# Editing a minibinder against a MerR-type helix-turn-helix domain

The target was a bacterial protein containing a MerR-type helix-turn-helix domain, and the binder was a 65-residue miniprotein.

Target sequence: MDYSIGEFSKVTGLGIHTLRYYEHENLIIPLRNASNRRRYSEKDIAWISFIKRLKATGMPIKEIKKYAGLRAEGDATLSERMEMLVQHRQSLNEQIRQLQEHEAMLDEKIAFYRQEIEGHQEDTP

Starting binder: NKPGELMSENEFLEFMIEATAIVFAADEEDDGMSEEGDRRLAEFIRVMRKRYYAYNRRIARKLAQ

The target's site combined a helical surface, including His17, Tyr21, Tyr22 and Ile61, with a basic patch formed by Arg20 and the strand residues Arg32, Arg37 and Arg38. The binder met it with two helices and their connecting loop.

All structures and outcomes described here were computed, not measured. Each variant was built from, and compared with, the best design so far, called the parent sequence.

## 1. N10D + L41F

The N10D + L41F variant was predicted to bind far more tightly than the parent sequence. In the binder's second helix, Phe41 kept leucine's contact with target Arg20 and also reached Tyr21, as a broad aromatic ring can. In the first helix, Asp10 retained a hydrogen bond to the target backbone at Ile61 but lost the one at Lys62. Neither edit was tested alone, and both were carried forward.

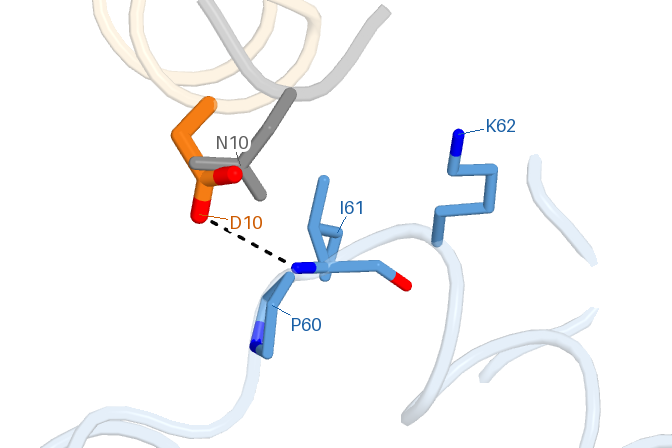
N10D beside target Pro60, Ile61 and Lys62, with the old side chain gray, the new one orange and target residues blue. Only one of the repeated predictions is pictured each time, with dashes for its possible hydrogen bonds; the text counts only contacts that most of the models share.

## 2. I17F + D38H

The I17F + D38H variant looked like a far worse binder in the model. Binder Ile17 had rested against target Thr18, while Asp38 had formed salt bridges with target Arg20, Arg32 and Arg38. The variant could not be placed reliably, so crowding at position 17 and lost charge at 38 remained only possible causes.

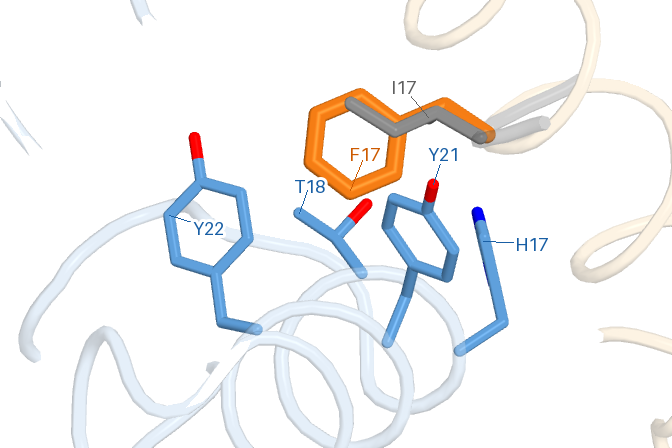
I17F, laid onto the earlier design's pose, with target His17, Thr18, Tyr21 and Tyr22.

## 3. D38F + F41Y

Next came D38F + F41Y, which greatly worsened predicted binding. The binder gave up the carboxylate facing the target's arginines and added a hydroxyl to the ring beside target Arg20 and Tyr21. No dependable pose emerged to show which mattered more.

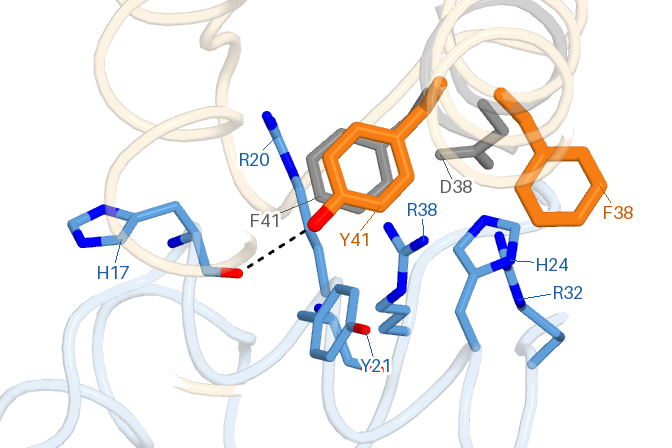
F41Y and D38F with target Arg20, Tyr21, Arg32 and Arg38.

## 4. I22A + F41L

Swapped into the parent sequence, I22A + F41L severely impaired modelled binding. Binder position 22 made no stable target contact before or after, whereas Leu41 kept target Arg20 but lost Tyr21. The binder shifted, and its Asp10 and Leu13 left target Ile61. This suggested an anchoring role for Phe41, although Ala22 might have disturbed the binder's own packing.

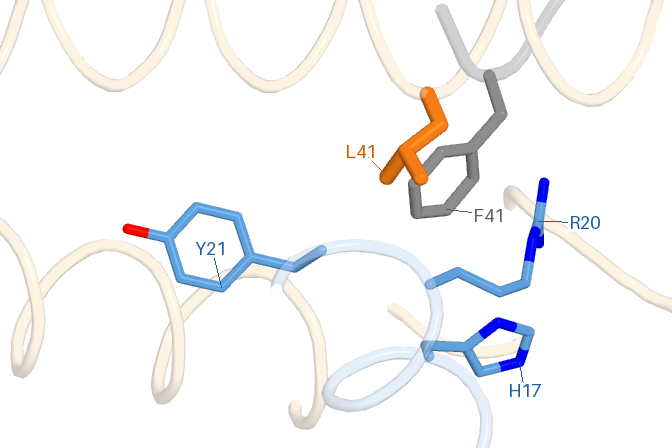
F41L with target His17, Arg20 and Tyr21.

## 5. M33D

With M33D in place, the binder was expected to bind better. Met33, in its loop, had lain against target Arg20. Asp33 instead formed salt bridges with target Arg32, Arg37 and Arg38 and a hydrogen bond to the Arg38 backbone. A carboxylate apparently suited this positive patch better than a nonpolar chain, and the edit was kept.

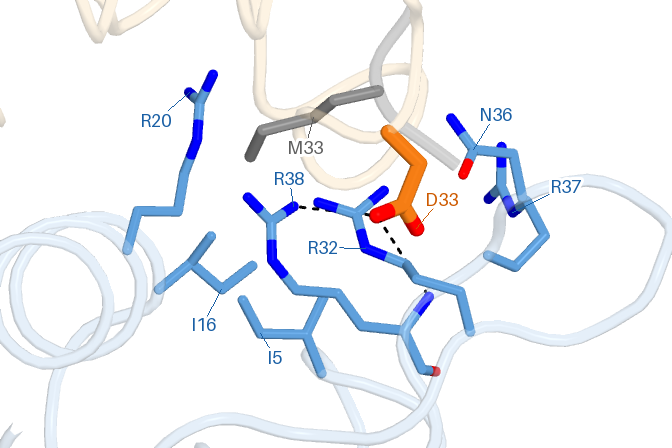
M33D with target Arg20, Arg32, Arg37 and Arg38.

## 6. A21G + D38Q

The A21G + D38Q variant was computed to bind far less tightly. Binder Ala21 had only grazed target His17, but glycine can destabilize a helix. Glutamine could not replace the charge that Asp38 offered the target's arginines. Without a trustworthy pose, both explanations stayed tentative.

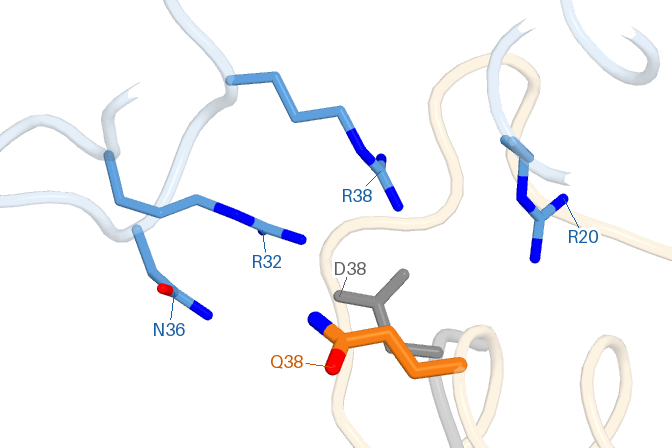
D38Q with target Arg20, Arg32, Asn36 and Arg38.

## 7. D38L

The D38L variant looked like a worse binder in the prediction. Salt bridges from the binder's second helix to target Arg20, Arg32 and Arg38 gave way to a glancing contact with Arg38. Leucine branches like aspartate but has no charge, so this single edit pointed to the value of the carboxylate.

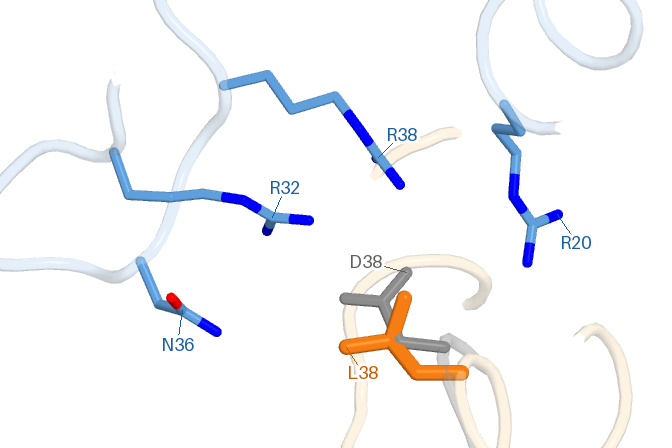
D38L with target Arg20, Arg32, Asn36 and Arg38.

## 8. D30W + R49N

The next pair, D30W + R49N, sharply worsened computed binding. In the binder's loop, Trp30 traded a faint contact with target Arg37 for one with Ile16. In the second helix, Asn49 lost arginine's salt bridge to target Glu25. Binder Asp33 also lost its bridge to target Arg37, perhaps because the bulky indole disturbed the loop.

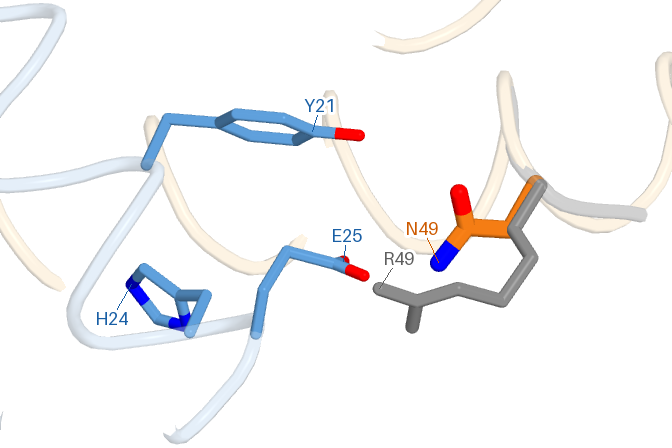
R49N with target Tyr21, His24 and Glu25.

## 9. D30H + G32K

Introduced into the parent sequence, D30H + G32K impaired predicted binding. Binder His30 lost aspartate's slight contact with target Arg37. Lys32 kept glycine's backbone hydrogen bond to target Arg38 and added packing against Ile16. Together, however, the edits made the loop more positive, probably a poor match for the target's arginines.

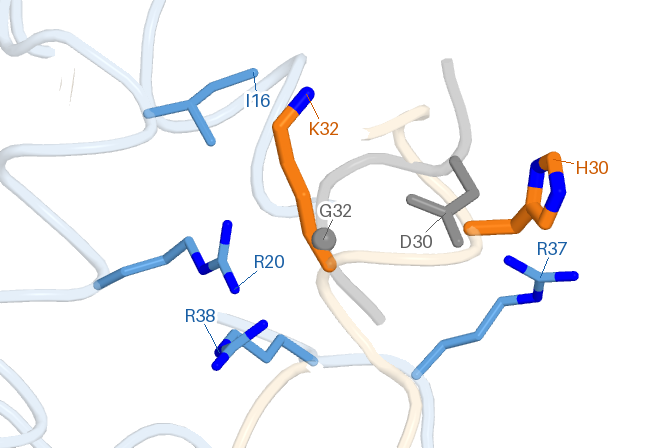
G32K and D30H with target Ile16, Arg20, Arg37 and Arg38.

## 10. E9M + G32L

With E9M + G32L, the binder was expected to bind far worse. Its Met9 lost glutamate's packing against target Lys62 and salt bridge to Lys65. Leu32 gained contacts with target Ile16 and Arg20, but the binder moved, and its Asp10 and Leu13 left target Ile61. The new loop packing apparently could not offset the losses along the first helix.

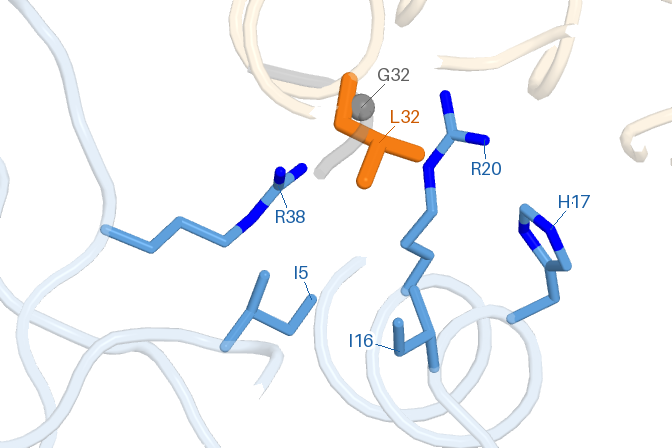
G32L with target Ile16, Arg20 and Arg38.

## 11. L13F + I45V

The L13F + I45V variant was predicted to bind more tightly. In the binder's first helix, Phe13 retained leucine's contacts with target Tyr21 and Ile61 and added Tyr22 and Leu27. Binder Ile17 also gained both tyrosines, while Val45 touched target Tyr21 and His24 as isoleucine had. Fuller packing of this hydrophobic surface was a plausible explanation, though the edits were not separated. Both were carried forward.

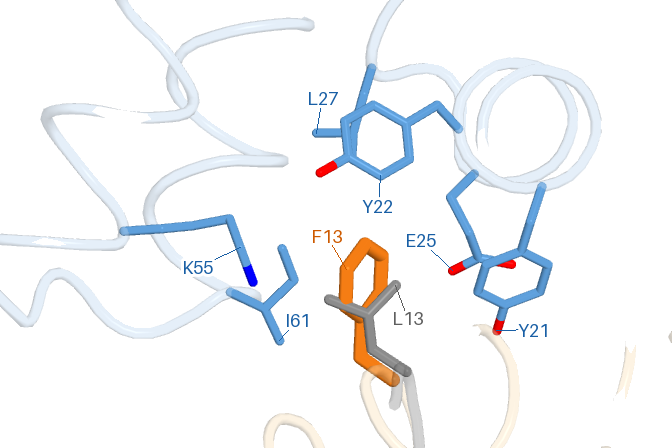
L13F with target Tyr21, Tyr22, Leu27 and Ile61.

## 12. D30A + D33A

In the model, D30A + D33A looked like a worse binder than the parent sequence. Binder Ala30 replaced a salt bridge to target Arg20 with packing and a backbone hydrogen bond. Ala33 still touched target Arg37 but lost the salt bridges and hydrogen bonds to Arg37 and Arg38. Neutral contacts seemed a poor substitute for charge here.

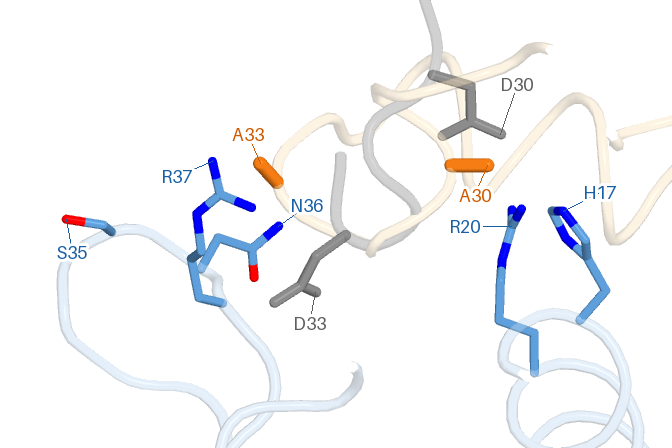
D33A and D30A, with the old binder laid onto the new pose, near target Arg20, Asn36 and Arg37.

## 13. I17W

Then came I17W, which greatly worsened modelled binding. Binder Ile17 had fitted against target Thr18, Tyr21 and Tyr22, whereas Trp17 kept only Thr18. Binder Phe24 and Asp33 also lost backbone hydrogen bonds to the target. The indole was probably too large for the space.

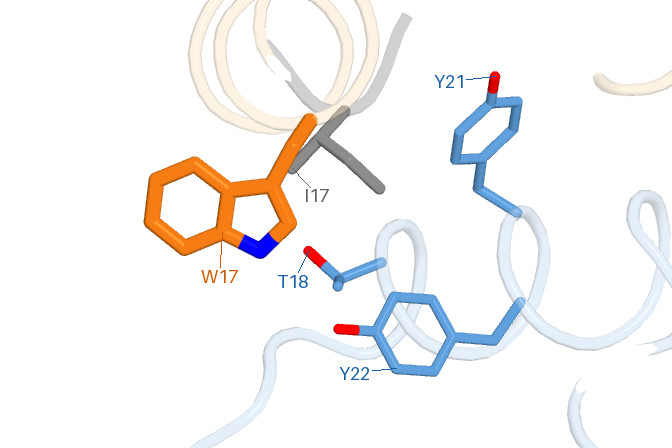
I17W with target Thr18, Tyr21 and Tyr22.

## 14. Y53E

Placed in the parent sequence, Y53E left predicted binding essentially unchanged. Neither tyrosine nor glutamate at this position in the binder's second helix made lasting target contact, so the added charge presumably had no partner. The edit was not retained.

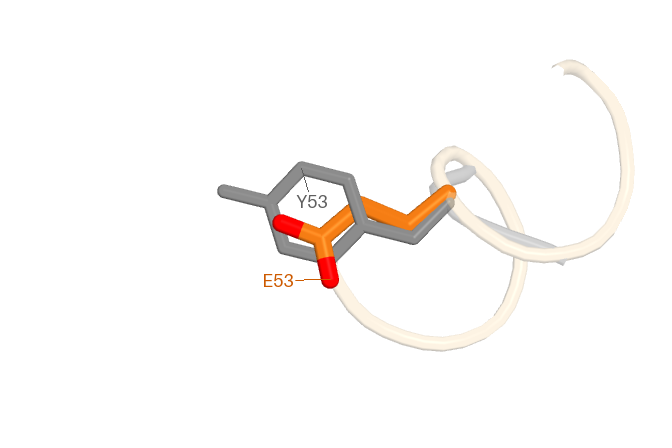
Y53E, with no target residue close enough to be drawn.

## 15. F24I + F41Q

With F24I + F41Q in place, the binder was expected to bind worse. Its Ile24 lost phenylalanine's packing and backbone hydrogen bond with target His17. Gln41 stayed against target Arg20 and hydrogen-bonded to the His17 backbone, but gave up packing with His17 and Tyr21. The new polar bond apparently did not make up for the missing rings.

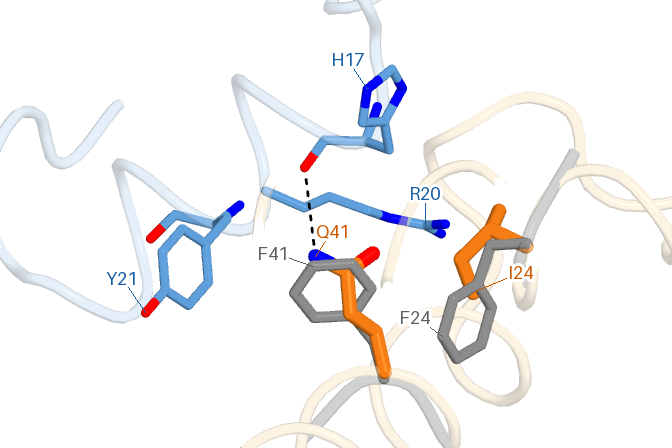
F41Q and F24I with target His17, Arg20 and Tyr21.

## 16. E35A + R49T

The E35A + R49T variant was computed to bind about as tightly as the parent sequence, and was not kept. The binder's second helix lost a marginal contact from Glu35 to target Asn36 and the salt bridge from Arg49 to target Glu25. That bridge therefore seemed dispensable, and its loss alone was unlikely to explain variant 8.

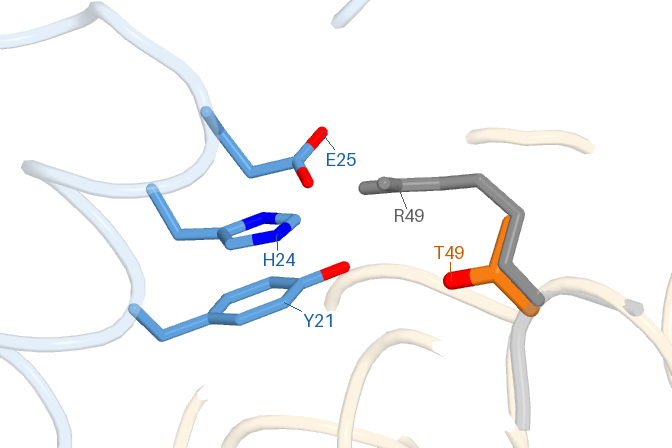
R49T with target Tyr21, His24 and Glu25.

## 17. F24N + G37D

The F24N + G37D variant looked like a far worse binder in the prediction. Binder Asn24 only brushed target His17, where phenylalanine had packed and made a backbone hydrogen bond. Asp37, like glycine, scarcely reached target Arg20, and binder Gly32 and Asp33 each lost a backbone hydrogen bond. Lost packing and a disturbed loop may both have contributed.

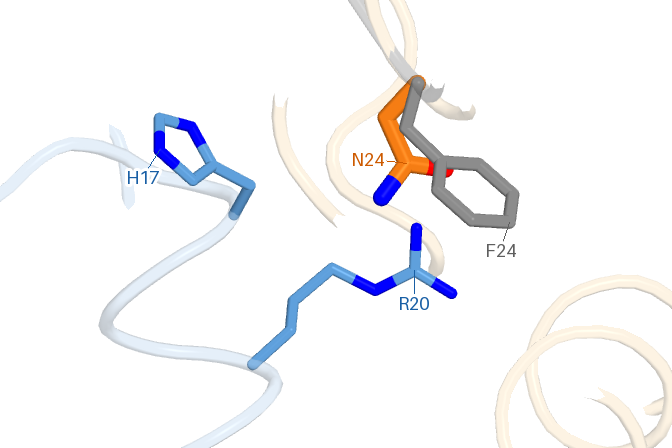
F24N with target His17 and Arg20.

## 18. D30N + V45I

The pair D30N + V45I tended to leave modelled binding alone, and was not adopted. Binder Asn30 exchanged the salt bridge to target Arg20 for a hydrogen bond to Arg37, while binder Asp27 took over the bridge, perhaps compensating. Ile45 touched target Tyr21 and His24 just as valine had, hinting that Phe13 mattered more in variant 11.

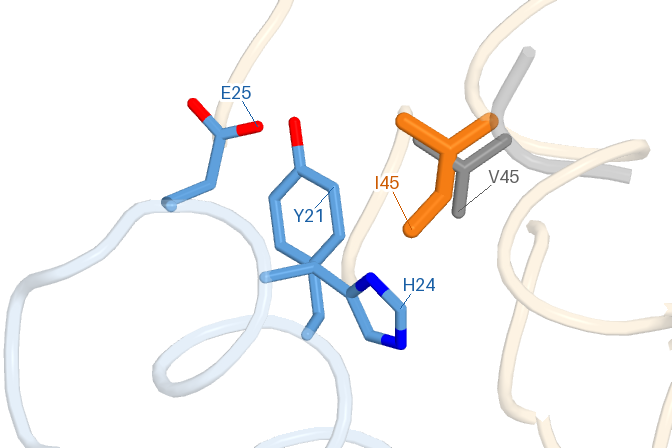
V45I with target Tyr21, His24 and Glu25.

## 19. A42L

Swapped into the parent sequence, A42L did not appreciably alter predicted binding. In the binder's second helix, leucine merely grazed target His24, as alanine had. Binder Phe24 lost its hydrogen bond to target His17, and Asp38 its bridge to target Arg32; the contacts did not explain why this was tolerated. The edit was not kept.

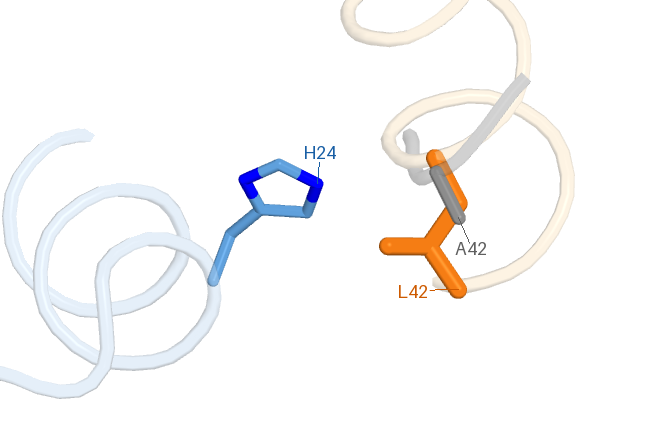
A42L with target His24.

## What the target wants from a binder

The best design combined N10D + L13F + M33D + L41F + I45V and was predicted to bind far better than the starting binder, with a confidently modelled interface.

Final binder: NKPGELMSEDEFFEFMIEATAIVFAADEEDDGDSEEGDRRFAEFVRVMRKRYYAYNRRIARKLAQ

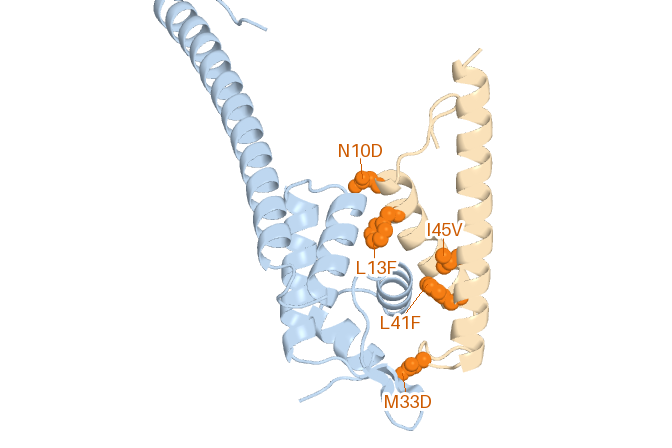
The final complex, with the target pale blue, the binder pale orange and side chains that differ from the start as orange spheres.

Against the target's helical surface, the predictions favored hydrophobic side chains of the right size. Binder Phe13 covered target Tyr21, Tyr22, Leu27 and Ile61, and the compact Ile17 fitted beside the same tyrosines. Binder Phe24 met target His17, and Phe41 spanned target His17, Arg20 and Tyr21. Binder position 10 offered a short polar side chain to the target backbone at Ile61, while position 45 appeared to accept valine or isoleucine.

Against the target's arginines, the predictions favored aspartate at binder positions 33 and 38, each supported by a single-edit variant. Binder positions 35, 42, 49 and 53 seemed more forgiving.

The predictions argued against a large aromatic at binder position 17 and against removing the charge at 33 or 38. On the less direct evidence of paired edits, they also disfavored bulky or positive residues at loop positions 30 and 32, and replacing the phenylalanines at 24 and 41.